User: The target is a phage morphogenesis protein from Flavobacteriales.
Target sequence: MRRENNAQEFDRLRAKYRNFKRTIPQKAAITMVNFFKRNFNVGGFVDVPFQKWKKSGYPGARTTMVRSGNTRREIKKIQVSESRVVVGIGNHNHYAKIHNEGGEILITPKMRRFFWAKYKESGKEYWKWLALTTKTHIDIPQRKFIGDSKALEKTLDRMIISELKKILL
Starting binder: MRRLLRVLRELFRELRRRGLSRFSEEDIDEEDVSYSIRNTPFGIEVFISDKFQNFLMKLFDLR

Modelled complex:
Amino acid sequence: MRRENNAQEFDRLRAKYRNFKRTIPQKAAITMVNFFKRNFNVGGFVDVPFQKWKKSGYPGARTTMVRSGNTRREIKKIQVSESRVVVGIGNHNHYAKIHNEGGEILITPKMRRFFWAKYKESGKEYWKWLALTTKTHIDIPQRKFIGDSKALEKTLDRMIISELKKILL
Amino acid sequence: MRRLLRVLRELFRELRRRGLSRFSEEDIDEEDVSYSIRNTPFGIEVFISDKFQNFLMKLFDLR
């Protein structure tokens, strides 16, 4: 009699676990996408401690802002399976990668023509300086928005714990 | 990861209290409860080990 009641509870438990197993990879992917998109809302990389993005003295800051908005939208689920969840940006967004990691960009004649055109358009002297500089490279400060973090681990753990506890309800 | 392990142990105790699991707490190995996060060139990867998947199957006594 008591074992028949346990058999019914086992069947309900198995059904809830199978649903958890089927759905948790997608829930994790969504959690990760939302976590990384939040970095653009708060202006830094959410970690322990929080890594605030430095304010740019670069006169293209508004243009960088527009490209950062496009990068935010390109954070996607790349692969979602029961054993592996991959979230990232598309390979086409090379500018996103250099901003995430920081680095140097070679100044080319084409870029100098672009800077000169921007000077003509805006009147901002910084564009003229970029067009005429003897420097060979532009330094891109790191603005990390995607990567491993302790905060992400805590967020994933919290989500997984919440879903596991539902199995018992 | 430590918080997740603690919650899995609490879940296990509750299942035993209800008479729904035959496994003891010493069957839970910290190495069995893991997922890893890795950087990739364009993002991040979360991997769940075969050991952890097998642990969850044992915990819920699945066929």
All structures and effects on binding here are computed, not measured.

Does changing the binder's isoleucine 44 to valine make a better binder?

Expert: Yes, it is predicted to be better, and it becomes the current lead. On the binder's second strand, Val44 keeps the backbone hydrogen bond to target Val87 and still packs against Phe36 and Gly147. It trades packing on Val87 and Asp148 for Met32 and Ile146, so the smaller side chain may fit this hydrophobic patch more comfortably.

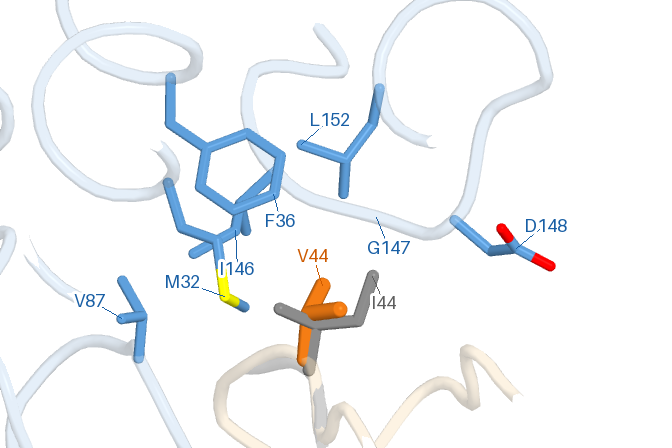
Isoleucine 44 to valine near target Met32, Phe36, Val87 and Ile146, with the old side chain gray, the new one orange and target residues blue. Each close-up shows one of several predicted models, with close polar atoms joined by dashes; the description keeps to bonds found in a majority of the models.

User: Will leucine 8 to glutamine let the binder engage the target more strongly?

Expert: No, the prediction is weaker engagement. Gln8, in the first helix, still lies against target Leu164, but a polar amide is probably a poor partner for that hydrophobic side chain.

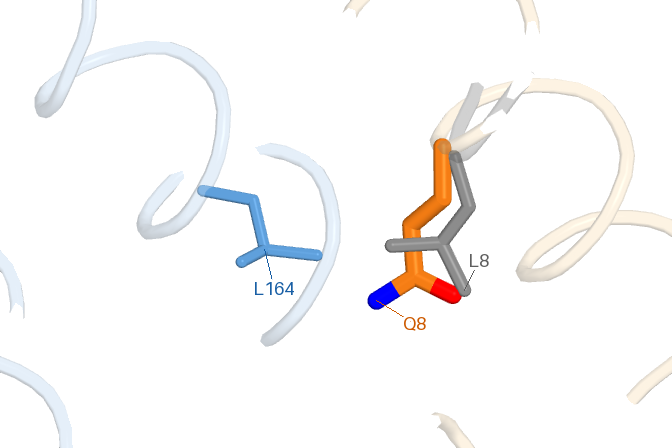
Leucine 8 to glutamine, beside target Leu164.

User: Would glutamate 45 to aspartate, together with valine 46 to isoleucine, help or hurt?

Expert: The pair is predicted to hurt. On the second strand, Asp45 keeps the salt bridge to target Arg84, and Ile46 adds Leu156 to its Met32 contact. However, binder Val44 loses Met32 and Ile146. Crowding could be responsible, but neither substitution can be blamed individually.

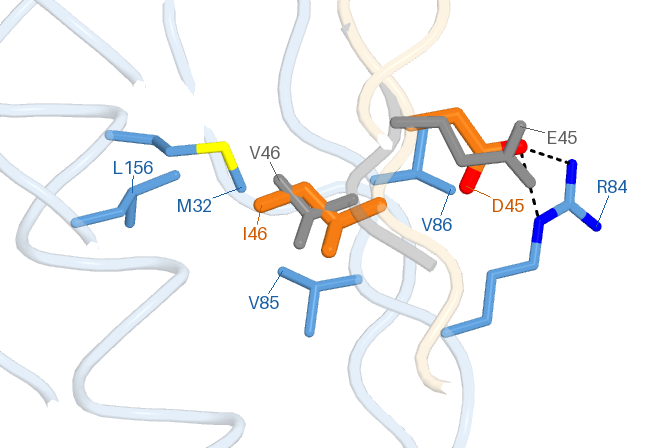
Glutamate 45 to aspartate and valine 46 to isoleucine, with target Met32, Arg84 and Leu156.

User: Is a variant with arginine 18 to isoleucine and phenylalanine 42 to arginine better than the current lead?

Expert: No, it is modelled as a poorer binder. In the first helix, position 18 swaps its hydrogen bond to target Leu168's backbone for a backbone bond to Asn6. Loop residue 42 gives up its backbone bond to target Ile89 and its packing on Ile89, Asn91 and Lys97, bonding to Gln79 instead. Either change could matter.

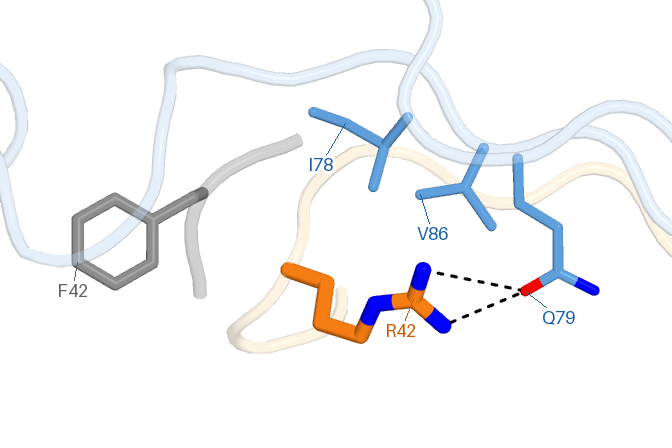
Phenylalanine 42 to arginine near target Ile78, Gln79 and Val86, with the old binder laid onto the new pose.

User: Will methionine 57 to aspartate strengthen engagement?

Expert: Yes, stronger engagement is predicted, making this the current lead. Met57, in the second helix, only grazes target Tyr17 and Lys21. Asp57 forms a hydrogen bond with the tyrosine and a salt bridge with the lysine, which likely explains the gain.

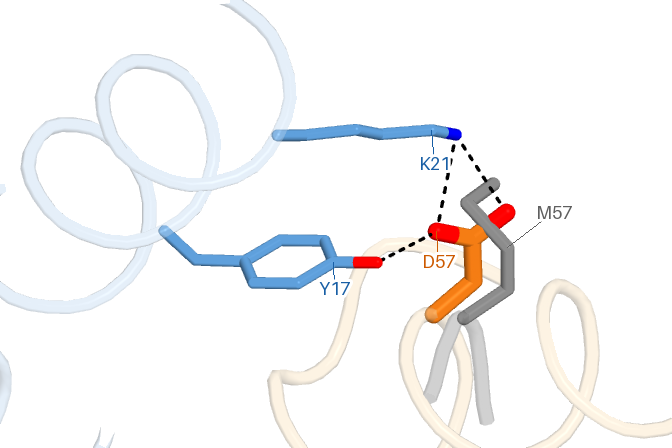
Methionine 57 to aspartate, with target Tyr17 and Lys21.

User: Would phenylalanine 47 to leucine help or hurt?

Expert: Neither, really, in the prediction, so the lead stays. This second-strand residue shifts its packing from target Ser83 to Arg84, and the aromatic ring seems dispensable.

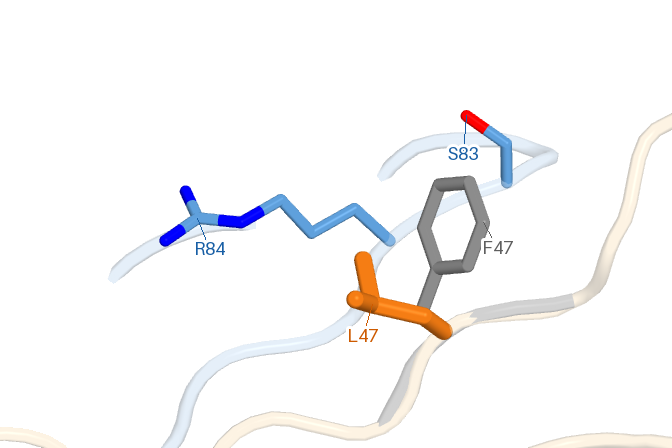
Phenylalanine 47 to leucine, with target Ser83 and Arg84.

User: Does isoleucine 37 to aspartate, combined with phenylalanine 60 to glycine, give a better binder?

Expert: No, it is predicted to be far poorer, and no reliable bound arrangement emerges. In the lead, first-strand Ile37 rests on target Asp148, Leu152 and Glu153, while second-helix Phe60 contacts Leu13, Tyr17, Leu164 and Ile167. Aspartate could be repelled by those acidic residues, and glycine removes a large hydrophobic group, but this variant cannot separate the effects.

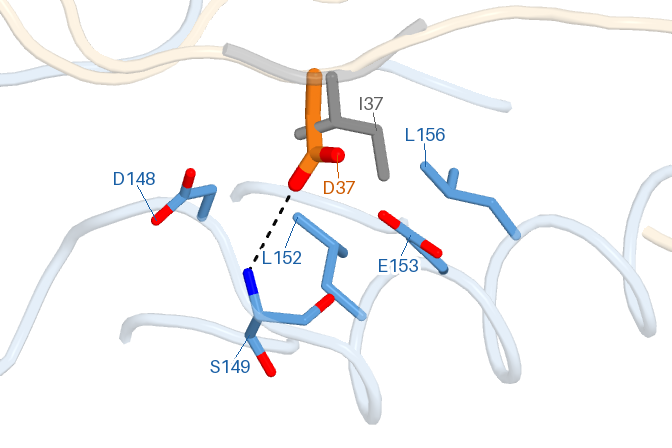
Isoleucine 37 to aspartate, with target Asp148, Leu152 and Glu153.

User: Will phenylalanine 47 to histidine make the binder engage more strongly?

Expert: No, it is expected to engage about as strongly. His47 only brushes target Ser83 and Arg84. As with leucine, replacing the phenylalanine makes little difference, suggesting this side chain contributes little.

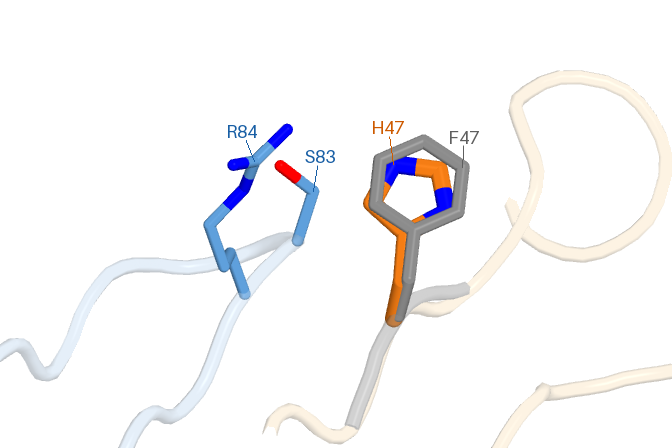
Phenylalanine 47 to histidine, with target Ser83 and Arg84.

User: Would arginine 18 to glutamate help or hurt?

Expert: It is predicted to hurt. In the current lead, Arg18 forms a salt bridge with target Glu9 and a hydrogen bond to Leu168's backbone. Glu18 makes neither, and its negative charge may be unwelcome near Glu9.

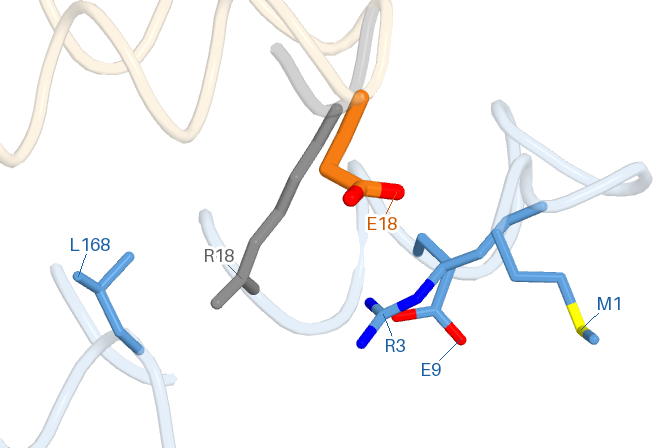
Arginine 18 to glutamate, with target Glu9 and Leu168.

User: Is the asparagine 39 to glutamate version a better binder?

Expert: No, the two are on par in the prediction. Glu39, on the first strand, keeps the hydrogen bond to target Asp148's backbone, packs on Gly147 and Asp148, and adds a salt bridge to Lys144. Binder Pro41 loses its backbone bond to target Lys97, perhaps offsetting those gains.

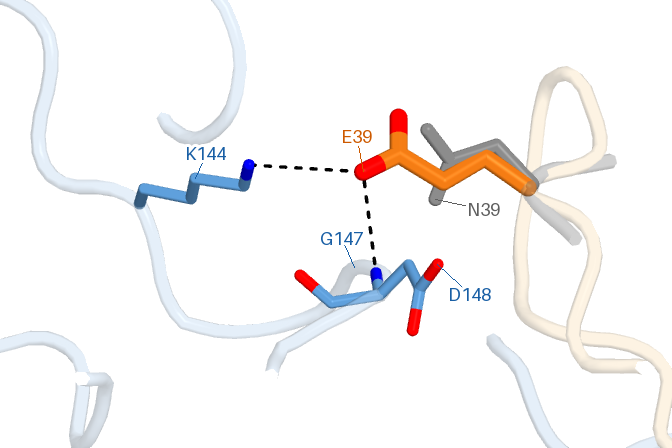
Asparagine 39 to glutamate, with target Lys144, Gly147 and Asp148.

User: Will tyrosine 35 to arginine strengthen engagement?

Expert: No, weaker engagement is predicted. From its loop, Tyr35 packs against target Leu156 and Ile160 while hydrogen bonding to Asp157 and the backbone of Glu153. Arg35 offers only a salt bridge to Asp157, which apparently cannot replace that combination.

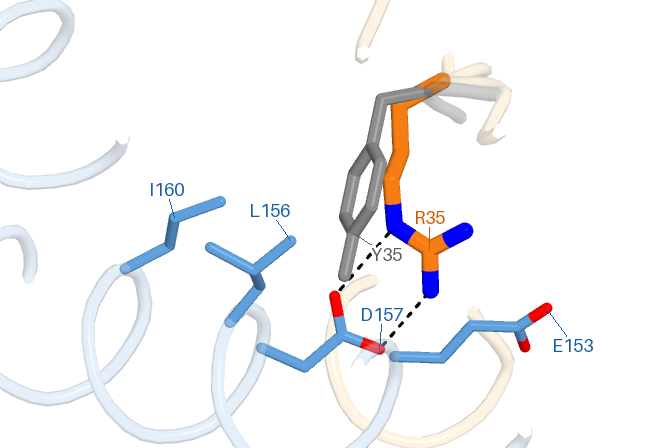
Tyrosine 35 to arginine, with target Glu153, Leu156, Asp157 and Ile160.

User: Would arginine 18 to glutamine help or hurt?

Expert: Neither, according to the prediction. Gln18 also loses the bonds to target Glu9 and Leu168, and merely skims Asn6. Those bonds therefore seem optional, which points to charge as the likelier problem with glutamate.

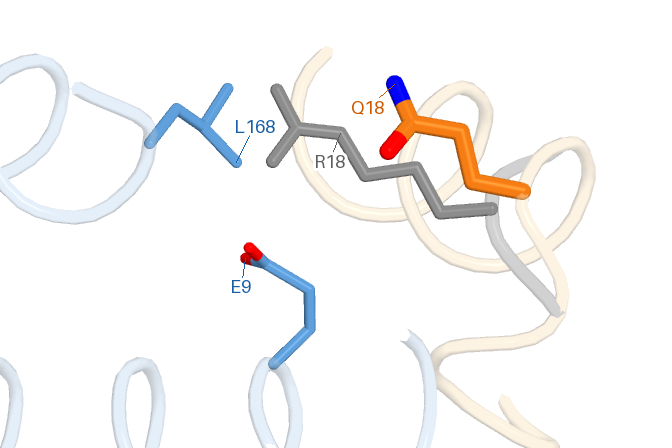
Arginine 18 to glutamine, with target Glu9 and Leu168.

User: Does tyrosine 35 to leucine make a better binder?

Expert: No, it is modelled as poorer. Leu35 keeps contact with target Ile160 but loses Leu156 and both hydrogen bonds. Together with the arginine result, this suggests the site needs both tyrosine's broad ring and its polar tip.

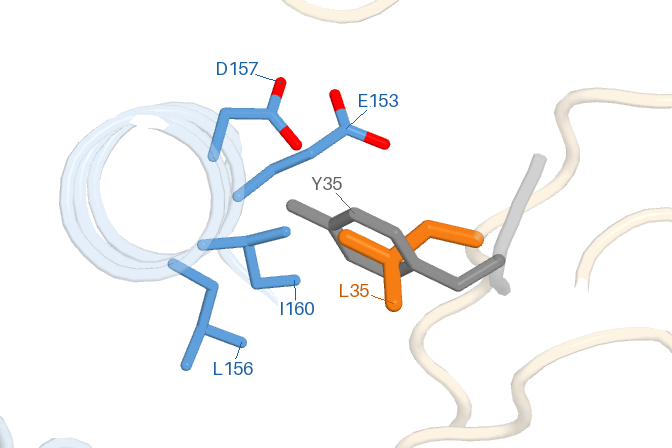
Tyrosine 35 to leucine, with target Glu153, Leu156, Asp157 and Ile160.

User: Will leucine 11 to isoleucine, with aspartate 61 to leucine, let the binder engage more strongly?

Expert: Yes, more strongly in the prediction, and both carry forward in the current lead. Ile11, in the first helix, keeps its contacts with target Leu164 and Leu168. Loop residue 61 gives up a salt bridge to target Arg14, but as leucine it packs on Leu13 and Arg14 as well as Phe10, and its backbone hydrogen bonds to Arg14. Wider hydrophobic coverage is a plausible reason, though neither substitution is tested alone.

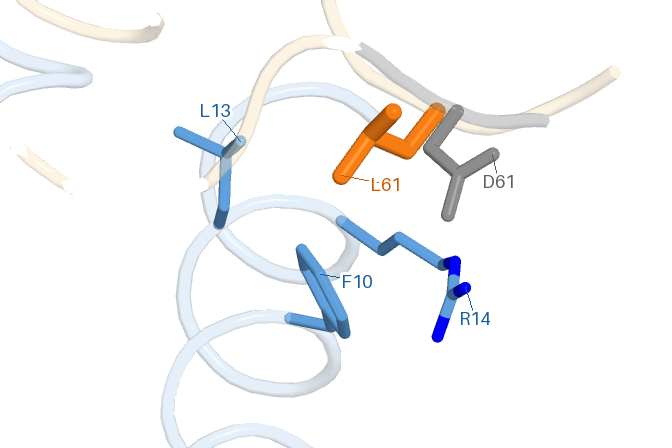
Aspartate 61 to leucine, with target Phe10, Leu13 and Arg14.

User: Would phenylalanine 42 to glutamate help or hurt?

Expert: Neither, really, as modelled. Phe42 has a backbone bond to target Ile89 and packs along Ile89, Gly90, Asn91, His94 and Lys97, whereas Glu42 rests on Ile78. The contacts don't explain why so large a change costs so little.

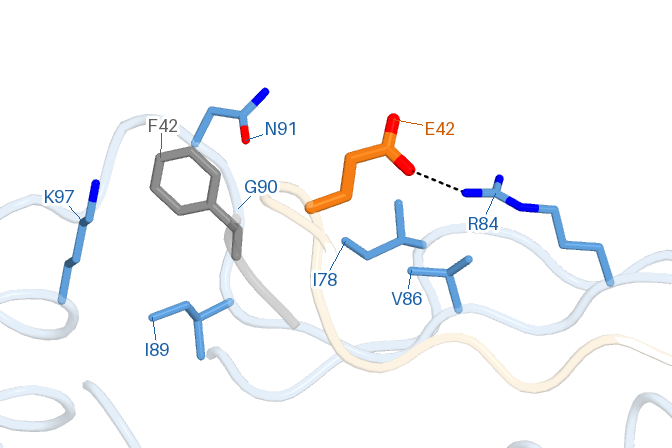
Phenylalanine 42 to glutamate, with target Ile78, Ile89, Asn91 and Lys97.

User: Is the phenylalanine 60 to isoleucine version a better binder?

Expert: No, it is predicted to be far poorer. Phe60 spans target Leu13, Tyr17, Leu164 and Ile167, bridging two helices, while Ile60 hardly reaches Leu13. Hydrophobicity alone seems insufficient without the ring's size and shape. Losing this ring may also account for the result with glycine.

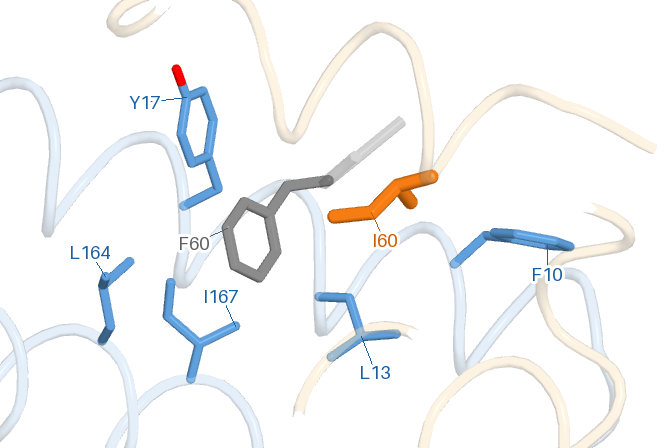
Phenylalanine 60 to isoleucine, with target Leu13, Tyr17, Leu164 and Ile167.

User: Will isoleucine 37 to valine strengthen engagement?

Expert: No, predicted engagement is about the same, so the lead stays. Val37 loses target Leu152 but still rests on Asp148 and Glu153, so a smaller branched side chain appears adequate.

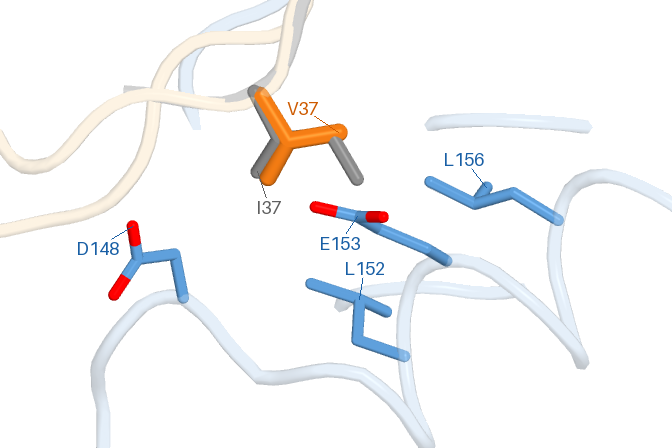
Isoleucine 37 to valine, with target Asp148, Leu152 and Glu153.

User: Which design is best overall?

Expert: The best combines isoleucine 44 to valine, methionine 57 to aspartate, leucine 11 to isoleucine and aspartate 61 to leucine. It is predicted to bind far better than the starting design, with a confidently modelled interface.
Final binder: MRRLLRVLREIFRELRRRGLSRFSEEDIDEEDVSYSIRNTPFGVEVFISDKFQNFLDKLFLLR

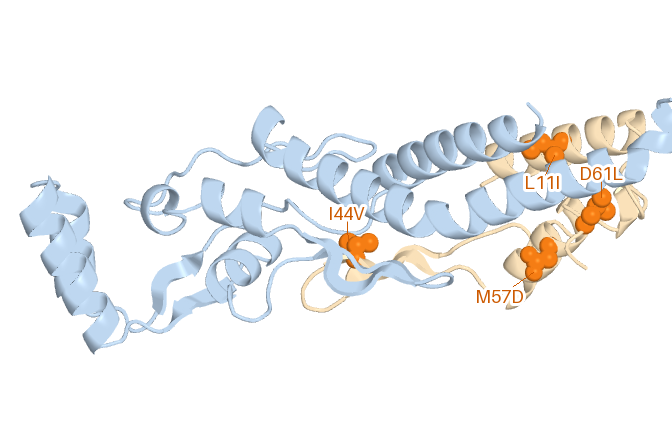
The final complex, with the target pale blue, the binder pale orange and side chains that differ from the start as orange spheres.

User: What does this target want from a binder?

Expert: The predictions favor hydrophobic coverage of the target's helices. Binder Phe60 matters most clearly, bridging target Leu13 and Tyr17 to Leu164 and Ile167. Binder Leu8 suits target Leu164, and Ile11 and Leu61 are favored as a pair. Binder Tyr35 supplies both packing and hydrogen bonds around target Glu153 to Ile160, and Asp57 complements target Tyr17 and Lys21.

The binder's second strand pairs through its backbone with target Val85 and Val87, and compact valine is preferred over isoleucine at 44. Other binder positions are more forgiving: 47 accepts leucine or histidine, 37 valine, 18 glutamine, and 39 or 42 glutamate.

The predictions argue against shrinking Phe60, replacing Tyr35 with a side chain that does only half its job, making position 8 polar or putting a negative charge at 18. They also disfavor Asp45 with Ile46, and Ile18 with Arg42. A new salt bridge is no guarantee of improvement, especially when it displaces good packing.